# Antibody Fv variants against the cobalamin biosynthesis protein CbiX

Target, CbiX from a Gammaproteobacteria bacterium: MRQFKSIIRCKLLNKIRKSLLIVAHGSRKKVSNIEIHQLANNISMKLKSFPIVEACFLEIAEPSIPQGIEICVQKGASEVLIMPYFLAAGRHVIEDIPNIVDNERVKYPGIAITSLPYFGSSPVIVDILKSLAENNI

Starting Fv: VH: QVQLQESGPGLVKPSETLSLTCTVSGFTDDIYYLHWVRQAPGKGLEWLGVIYSRGLTGYNTPFTSRLTISVDTSKNQFSLKLSSVTAADTAVYYCARSEEGAFAHWGQGTLVTVSS VL: EIVLTQSPDFQSVTPKEKVTITCRASQSVLRKLHWYQQKPDQSPKLLIKHVSELLSGIPSRFSGSGSGTDFTLTINSLEAEDAATYYCQQSLKSPRTFGQGTKLEIK

Predicted complex (target, then binder):
């Protein structure tokens, strides 16, 4: 009831609110998970069109992917863009994350939940690696 | 060294609001998840809800219209209010903190009886 | 809601025997499945997190296994102090849910 009322209220006040949900693997080393949360915060300060940027984790750490989607929706998202923060297209990228997201999409029929290509698939990665290898940027 | 302690009245009249406070000590992290869980006499554990850092909440479905969880960071306390109680709400109420999704830290529990 | 179903509900056991408790989830919880021990008039105590990870101070006779929907808690040589009620709990989705409990008693 309260979650449903909150979603309706947000839609009435903000016609379109985009959220970016960064999905990382999750680690027992808390500092690793804090890095992902800090990344989300840093992106939030630079992304004009995404008022909501959150982190979530496939394994171990909270929030889980379903919990991360719930947080975005609770903050008033009408769209949730899933960013798999993975370097390579292994089972997690190809199967686990899509399966979880598909299950959650049924729960939120008024919310557009879309998976972006995983981070490592960006052609910009080549330029980043070149810059780091040459080291003085 | 996280410690949790529940406090509040042990007896509440039907139709009134059950109100409990959990005092938390040993907090060192900026990101935390605090939960309320209850257990009716002779029954199993029932998750009620969670409050995340920065005050966002999630409630179990049967309680969404009656339950409010809130936090007062200045007092290191979080609270539960459950309105319109009935005898079915008689239970031991626990506060707990999760780590990696598991409830690693529990309060001692407080029995709340709903009776005329 | 993810329903967790434990088996058995109750078991009367002899010391030094192996005890197996199962937890079946109505849908996959991946490895986000945890086990608790609760003795009368006490708070639950976390034994195992993430299927198989024993917490510090928990005797090595306790072990956990499984994945997805089917999970097992094993006590390899039961001691009298292990008489308690045991619960599984999932942390994948809201609402978090517990199994109904398995009560172990000493014969």
């Amino acid at each position: 009831m309260r979650q449903f009322k909150s979603i309706i209220r947000c839609k009435l006040l903000n016609k379109i609110r985009k959220s970016l949900l960064i999905v990382a693997h999750g680690s027992r080393k808390k500092v690793s998970n804090i890095e992902i949360h800090q990344l989300a915060n840093n992106i939030s300060m630079k992304l004009k069109s995404f008022p909501i940027v959150e982190a979530c984790f496939l394994e171990i750490a909270e929030p889980s992917i379903p919990q991360g989607i719930e947080i975005c929706v609770q903050k008033g998202a009408s769209e949730v863009l899933i960013m798999p923060y993975f370097l390579a297209a292994g089972r997690h990228v190809i199967e686990d994350i899509p399966n979880i997201v598909d299950n959650e999409r049924v729960k939120y029929p008024g919310i557009a939940i879309t998976s972006l290509p995983y981070f490592g698939s960006s052609p910009v990665i080549v330029d980043i690696l070149k810059s780091l290898a040459e080291n003085n940027i | 060294q996280v410690q949790l302690q529940e406090s509040g009245p042990g007896l509440v009249k039907p139709s009134e609001t059950l109100s409990l406070t959990c005092t938390v000590s040993g907090f060192t992290d900026d990101i935390y998840y605090l939960h309320w869980v209850r257990q009716a006499p002779g029954k199993g554990l029932e998750w009620l809800g969670v409050i995340y850092s920065r005050g966002l909440t999630g409630y179990n479905t049967p309680f969404t219209s009656r339950l409010t969880i809130s936090v007062d960071t200045s007092k290191n306390q979080f609270s539960l209010k459950l309105s319109s109680v009935t005898a079915a709400d008689t239970a031991v109420y626990y506060c707990a903190r999760s780590e990696e999704g598991a409830f690693a830290h529990w309060g001692q529990g407080t029995l709340v009886t709903v009776s005329s | 809601e993810i329903v967790l179903t434990q088996s058995p509900d109750f078991q009367s056991v002899t010391p030094k025997e192996k005890v197996t408790i199962t937890c079946r989830a109505s849908q996959s919880v991946l490895r986000k499945l945890h086990w608790y021990q609760q003795k009368p008039d006490q708070s639950p105590k976390l034994l195992i997190k993430h299927v198989s990870e024993l917490l510090s101070g928990i005797p090595s006779r306790f072990s956990g296994s499984g994945s997805g929907t089917d999970f097992t808690l094993t006590i390899n040589s039961l001691e009298a102090e292990d008489a308690a009620t045991y619960y599984c709990q999932q942390s994948l989705k809201s609402p978090r849910t517990f199994g109904q409990g398995t009560k172990l008693e000493i014969k």

The site comprised target residues F57 to S64, mostly loop, and the following helix from P66 to K75, flanked by R28 and a helix bearing I100, E104 and K107. Numbering is sequential along each chain. All complexes were modeled, and all binding outcomes were predictions rather than measurements.

Trial 1. Heavy-chain Y33R and light-chain K32Y were applied to the starting Fv, the initial working design. The tyrosine had contacted target E62 and hydrogen-bonded to its backbone, while the lysine lay against target S64. The variant was expected to bind far more weakly. It could not be placed reliably, so contacts did not explain the loss.

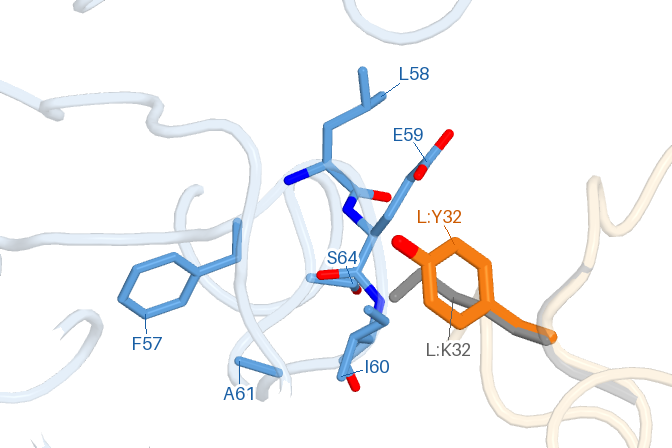
Light-chain K32Y is overlaid on the earlier pose near target F57 to A61, with the old side chain gray, the new one orange and target residues blue. These views use one predicted model apiece and draw its polar contacts as dashes; a bond that most other predictions lack is treated as absent in the text.

Trial 2. Light-chain K32N alone replaced the lysine beside target S64. Predicted affinity declined relative to the working design. No dependable pose emerged, but a short, neutral side chain may have lacked the reach or charge suited to this loop.

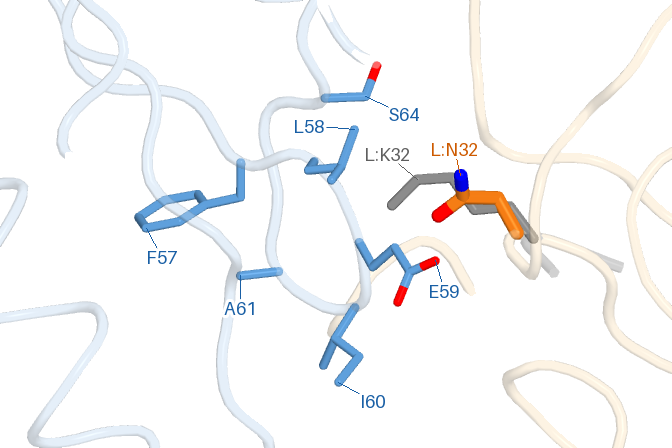
Light-chain K32N is shown with target F57 to A61 and S64.

Trial 3. Light-chain K32R exchanged the same lysine, next to target S64, for arginine. This produced far tighter predicted binding, and the variant became the working design. The arginine hydrogen-bonded to the backbone of target F57, L58, I60 and A61 and rested against E59 and S64. Heavy-chain G101 gained a backbone hydrogen bond to target E62, and a like-charge approach between heavy-chain R97 and target K30 disappeared. Arginine's broad guanidinium group probably engaged several loop carbonyls at once, as lysine's single amine could not.

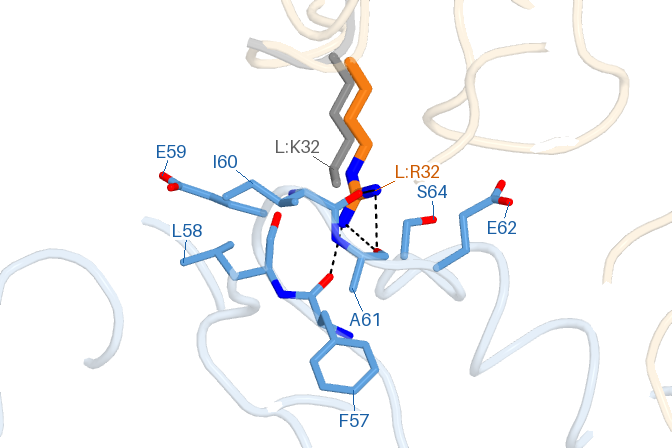
Light-chain K32R is shown with target F57 to E62 and S64.

Trial 4. Heavy-chain E100M and light-chain R32L replaced a glutamate touching target I60 and the loop-binding arginine. Much weaker binding was expected than for the working design. The methionine contacted target R28, I60 and A61, but the leucine touched only target E59. Loss of the arginine's hydrogen bonds was the likeliest cause, although neither edit was isolated.

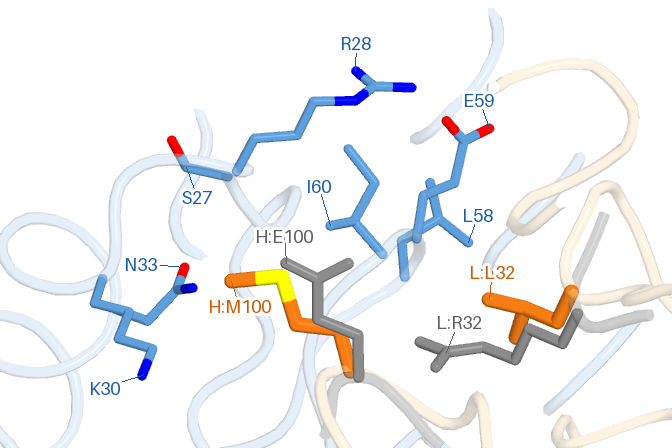
Light-chain R32L and heavy-chain E100M are shown with target R28 and L58 to I60.

Trial 5. Heavy-chain G101L added a side chain where the glycine backbone had bonded to target E62. Computed affinity fell sharply. The pose was uncertain, but leucine may have crowded the target loop or disfavored a backbone conformation open to glycine.

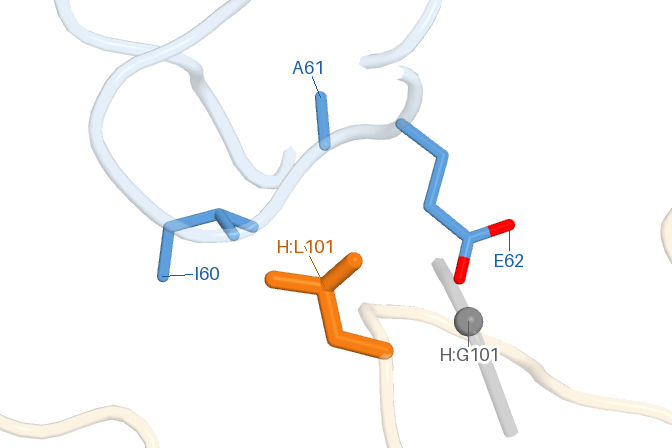
Heavy-chain G101L is shown with target I60, A61 and E62.

Trial 6. Light-chain R32T/L92Y replaced the loop-binding arginine and a leucine that touched target P66 and bonded through its backbone to target S64. The pair produced much weaker modeled binding. The tyrosine retained both contacts, whereas the threonine made no lasting contact, and heavy-chain R97 again approached target K30. Threonine was probably too short to substitute for arginine.

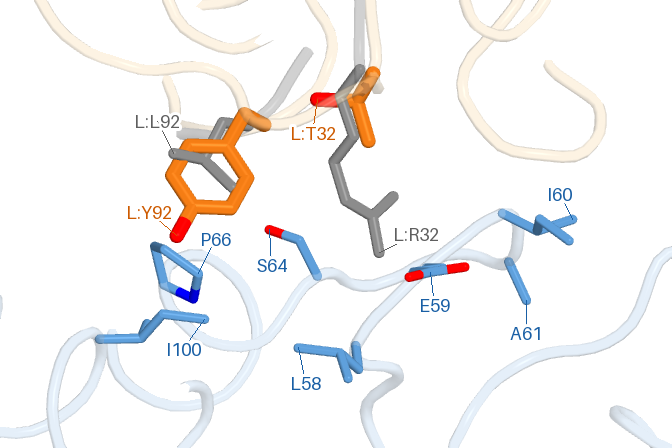
Light-chain R32T/L92Y is shown with target L58 to A61, S64 and P66.

Trial 7. Heavy-chain G101K put a positive charge at the glycine bonded to target E62. The variant was expected to bind far less tightly than the working design. No reliable arrangement was found. Any attraction to the glutamate was presumably outweighed by bulk or backbone strain.

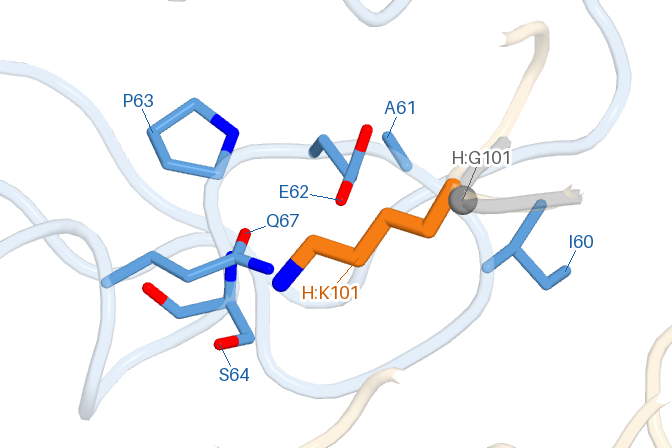
Heavy-chain G101K is overlaid on the earlier pose near target I60 to S64 and Q67.

Trial 8. Heavy-chain E100D shortened the glutamate beside target I60, and light-chain S91R enlarged a serine whose backbone bonded to target Q67. Predicted affinity dropped steeply. The complex was too uncertain to separate the edits, though arginine may not have fitted the serine's space.

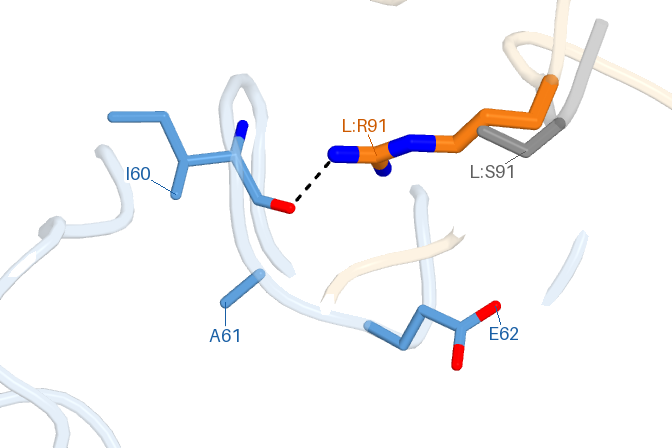
Light-chain S91R is shown with target I60, A61 and E62.

Trial 9. Light-chain S91H/L92I altered neighbors whose backbones bonded to target Q67 and S64, respectively; the leucine also touched target P66. The result was far weaker predicted binding. All these contacts survived, and the histidine added one with target E62, leaving the loss unexplained. Histidine's bulk or isoleucine's branching near the backbone may have strained the fit.

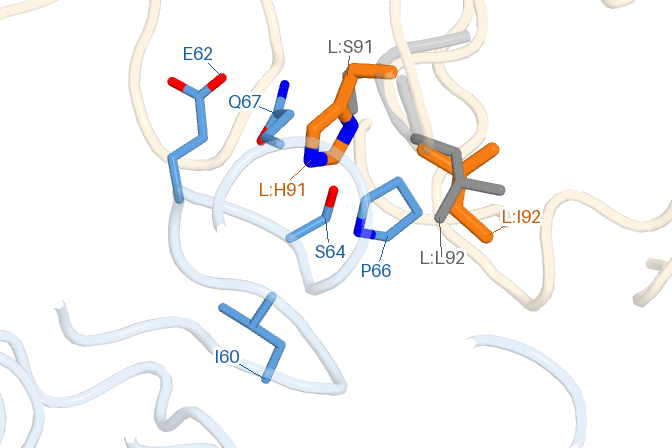
Light-chain S91H/L92I is shown with target E62, S64, P66 and Q67.

Trial 10. Heavy-chain L56Y replaced a leucine then resting on target Q74 and K75, and light-chain S91H again replaced the serine bonded to target Q67. Weaker binding was expected. The tyrosine hydrogen-bonded to target E70 and touched I71 and Q74, while heavy-chain R54 gained bonds to target N41 and K75. However, the histidine met target E62 without keeping the Q67 bond, and heavy-chain R97 neared target K30. Histidine, shared with the previous trial, was the more plausible liability.

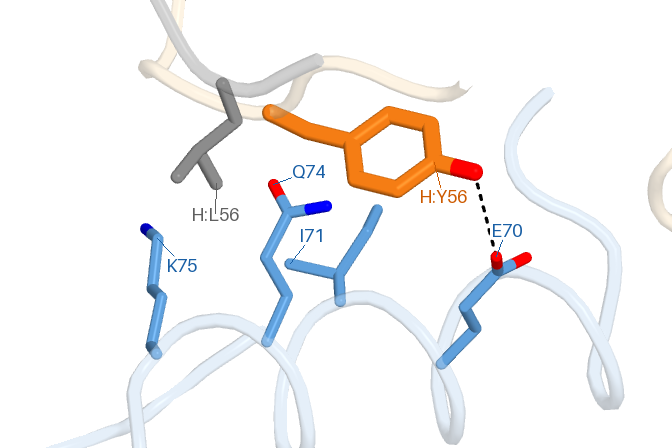
Heavy-chain L56Y is shown with target E70, I71, Q74 and K75.

Trial 11. Heavy-chain E100L and light-chain E53D changed two glutamates, the first touching target I60 and the second salt-bridged to target R28. Computed affinity held about steady, and neither edit was retained. The leucine contacted target I60 and A61, and the aspartate preserved the bridge, suggesting that each could fill its predecessor's role.

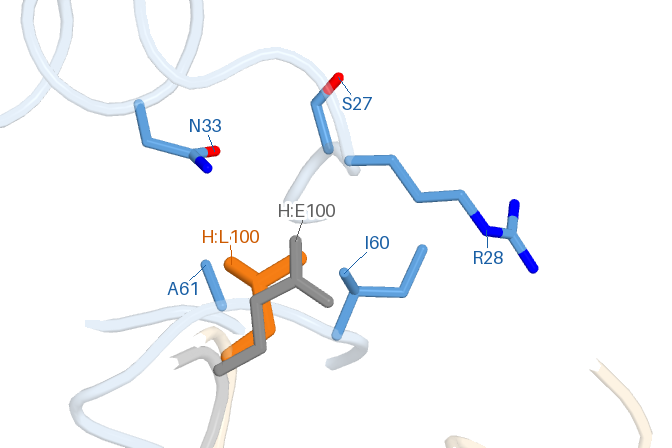
Heavy-chain E100L is shown with target R28, I60 and A61.

Trial 12. Light-chain L92F/S94N replaced the leucine on target P66 and a serine hydrogen-bonded to target E70. The pair produced tighter predicted binding and entered the working design. The phenylalanine kept the contacts with target S64 and P66 and reached I100, while the asparagine both bonded to and lay against target E70. Added packing with hydrogen bonds intact probably helped, although neither edit could be credited alone.

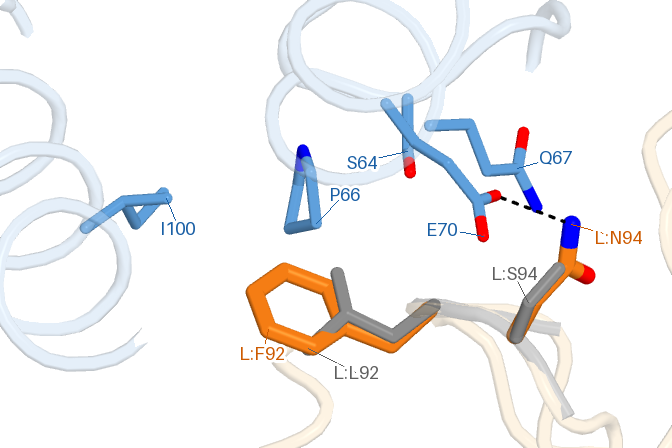
Light-chain L92F/S94N is shown with target S64, P66, E70 and I100.

Trial 13. Heavy-chain Y33F/S98G trimmed a tyrosine lying against target E62 and a serine that only grazed it. The variant was expected to bind about as tightly as the working design and was not adopted. The phenylalanine maintained the ring contact, the new glycine made no stable contact, and heavy-chain G101 lost its bond to target E62. Both hydroxyl groups therefore appeared dispensable here.

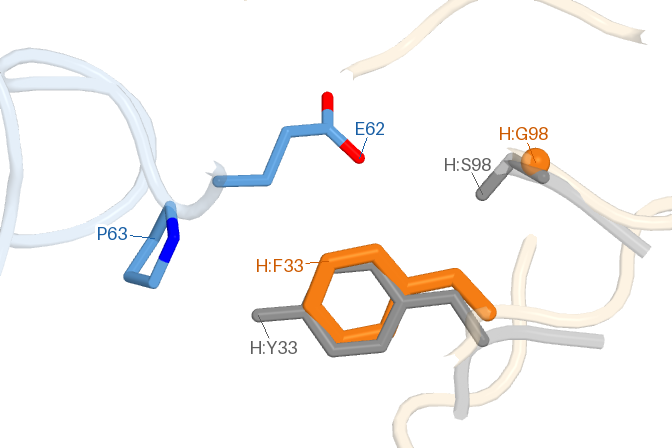
Heavy-chain Y33F/S98G is shown with target E62 and P63.

Trial 14. Heavy-chain G101R placed arginine at the glycine bonded to target E62. Modeled affinity declined greatly. As with leucine and lysine, no trustworthy pose resulted. Since trial 13 had lost the glycine's hydrogen bond without evident cost, limited space or backbone geometry was the likelier constraint.

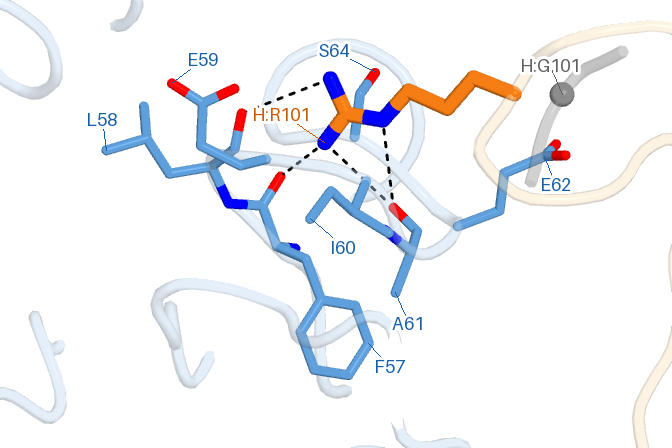
Heavy-chain G101R is shown with target F57 to E62 and S64.

Trial 15. Heavy-chain G58S changed a glycine with no persistent target contact, and light-chain K93D reversed the charge of a lysine that touched target P66 and salt-bridged to E104. This produced tighter computed binding, and both edits joined the working design. The serine hydrogen-bonded to target E70. The aspartate stayed on target P66 and bridged to K107, despite lying near the like-charged E104. Either new interaction, or both, could have accounted for the gain.

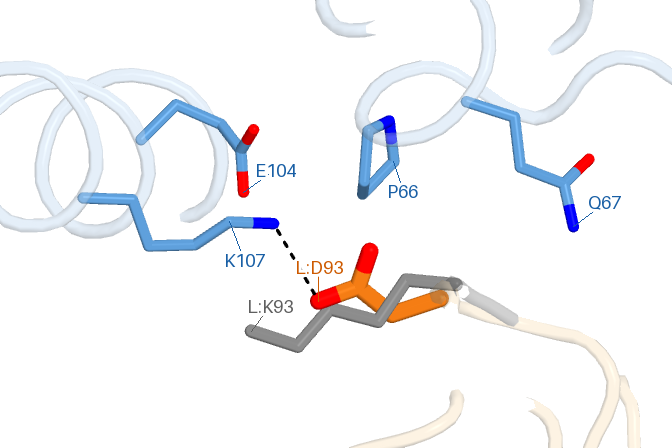
Light-chain K93D is shown with target P66, Q67, E104 and K107.

Trial 16. Light-chain R96Y replaced an arginine salt-bridged to target E62. Roughly unaltered binding was expected, and the working design kept arginine. The tyrosine hydrogen-bonded to target E62 and Q67, and heavy-chain Y33 and light-chain N94 also gained hydrogen bonds. These may have offset the lost bridge, the lost bond from light-chain S91 to target Q67, and the return of heavy-chain R97 toward target K30.

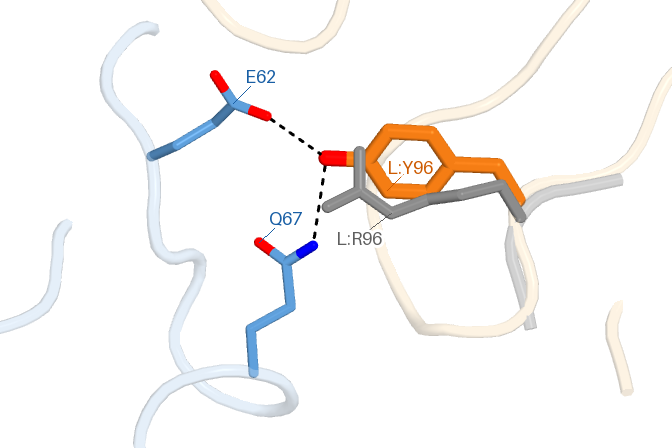
Light-chain R96Y is shown with target E62 and Q67.

The best design overall came from trial 15 and carried heavy-chain G58S and light-chain K32R/L92F/K93D/S94N. Its interface was modeled with confidence, and it was predicted to bind far more tightly than the starting Fv.

Final Fv: VH: QVQLQESGPGLVKPSETLSLTCTVSGFTDDIYYLHWVRQAPGKGLEWLGVIYSRGLTSYNTPFTSRLTISVDTSKNQFSLKLSSVTAADTAVYYCARSEEGAFAHWGQGTLVTVSS VL: EIVLTQSPDFQSVTPKEKVTITCRASQSVLRRLHWYQQKPDQSPKLLIKHVSELLSGIPSRFSGSGSGTDFTLTINSLEAEDAATYYCQQSFDNPRTFGQGTKLEIK

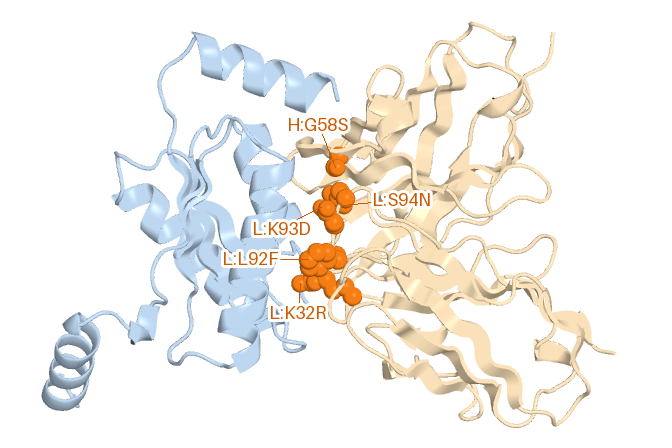
The final complex is shown with the target pale blue, the binder pale orange and side chains differing from the start as orange spheres.

Against this target, the predictions most clearly favored arginine at light-chain 32, bonded to the backbone of the target's F57 to A61 stretch, and glycine at heavy-chain 101, beside target E62. Along the helices, they favored light-chain F92 on target P66 and I100, light-chain D93 facing target K107, and small hydrogen-bonding residues at light-chain 94 and heavy-chain 58 around target E70, although these were tested only in pairs. They tolerated phenylalanine at heavy-chain 33, leucine at heavy-chain 100, either acid at light-chain 53 opposite target R28, and tyrosine at light-chain 96. They argued against shorter residues at light-chain 32, large side chains at heavy-chain 101 and, on paired evidence alone, bulky replacements for light-chain S91.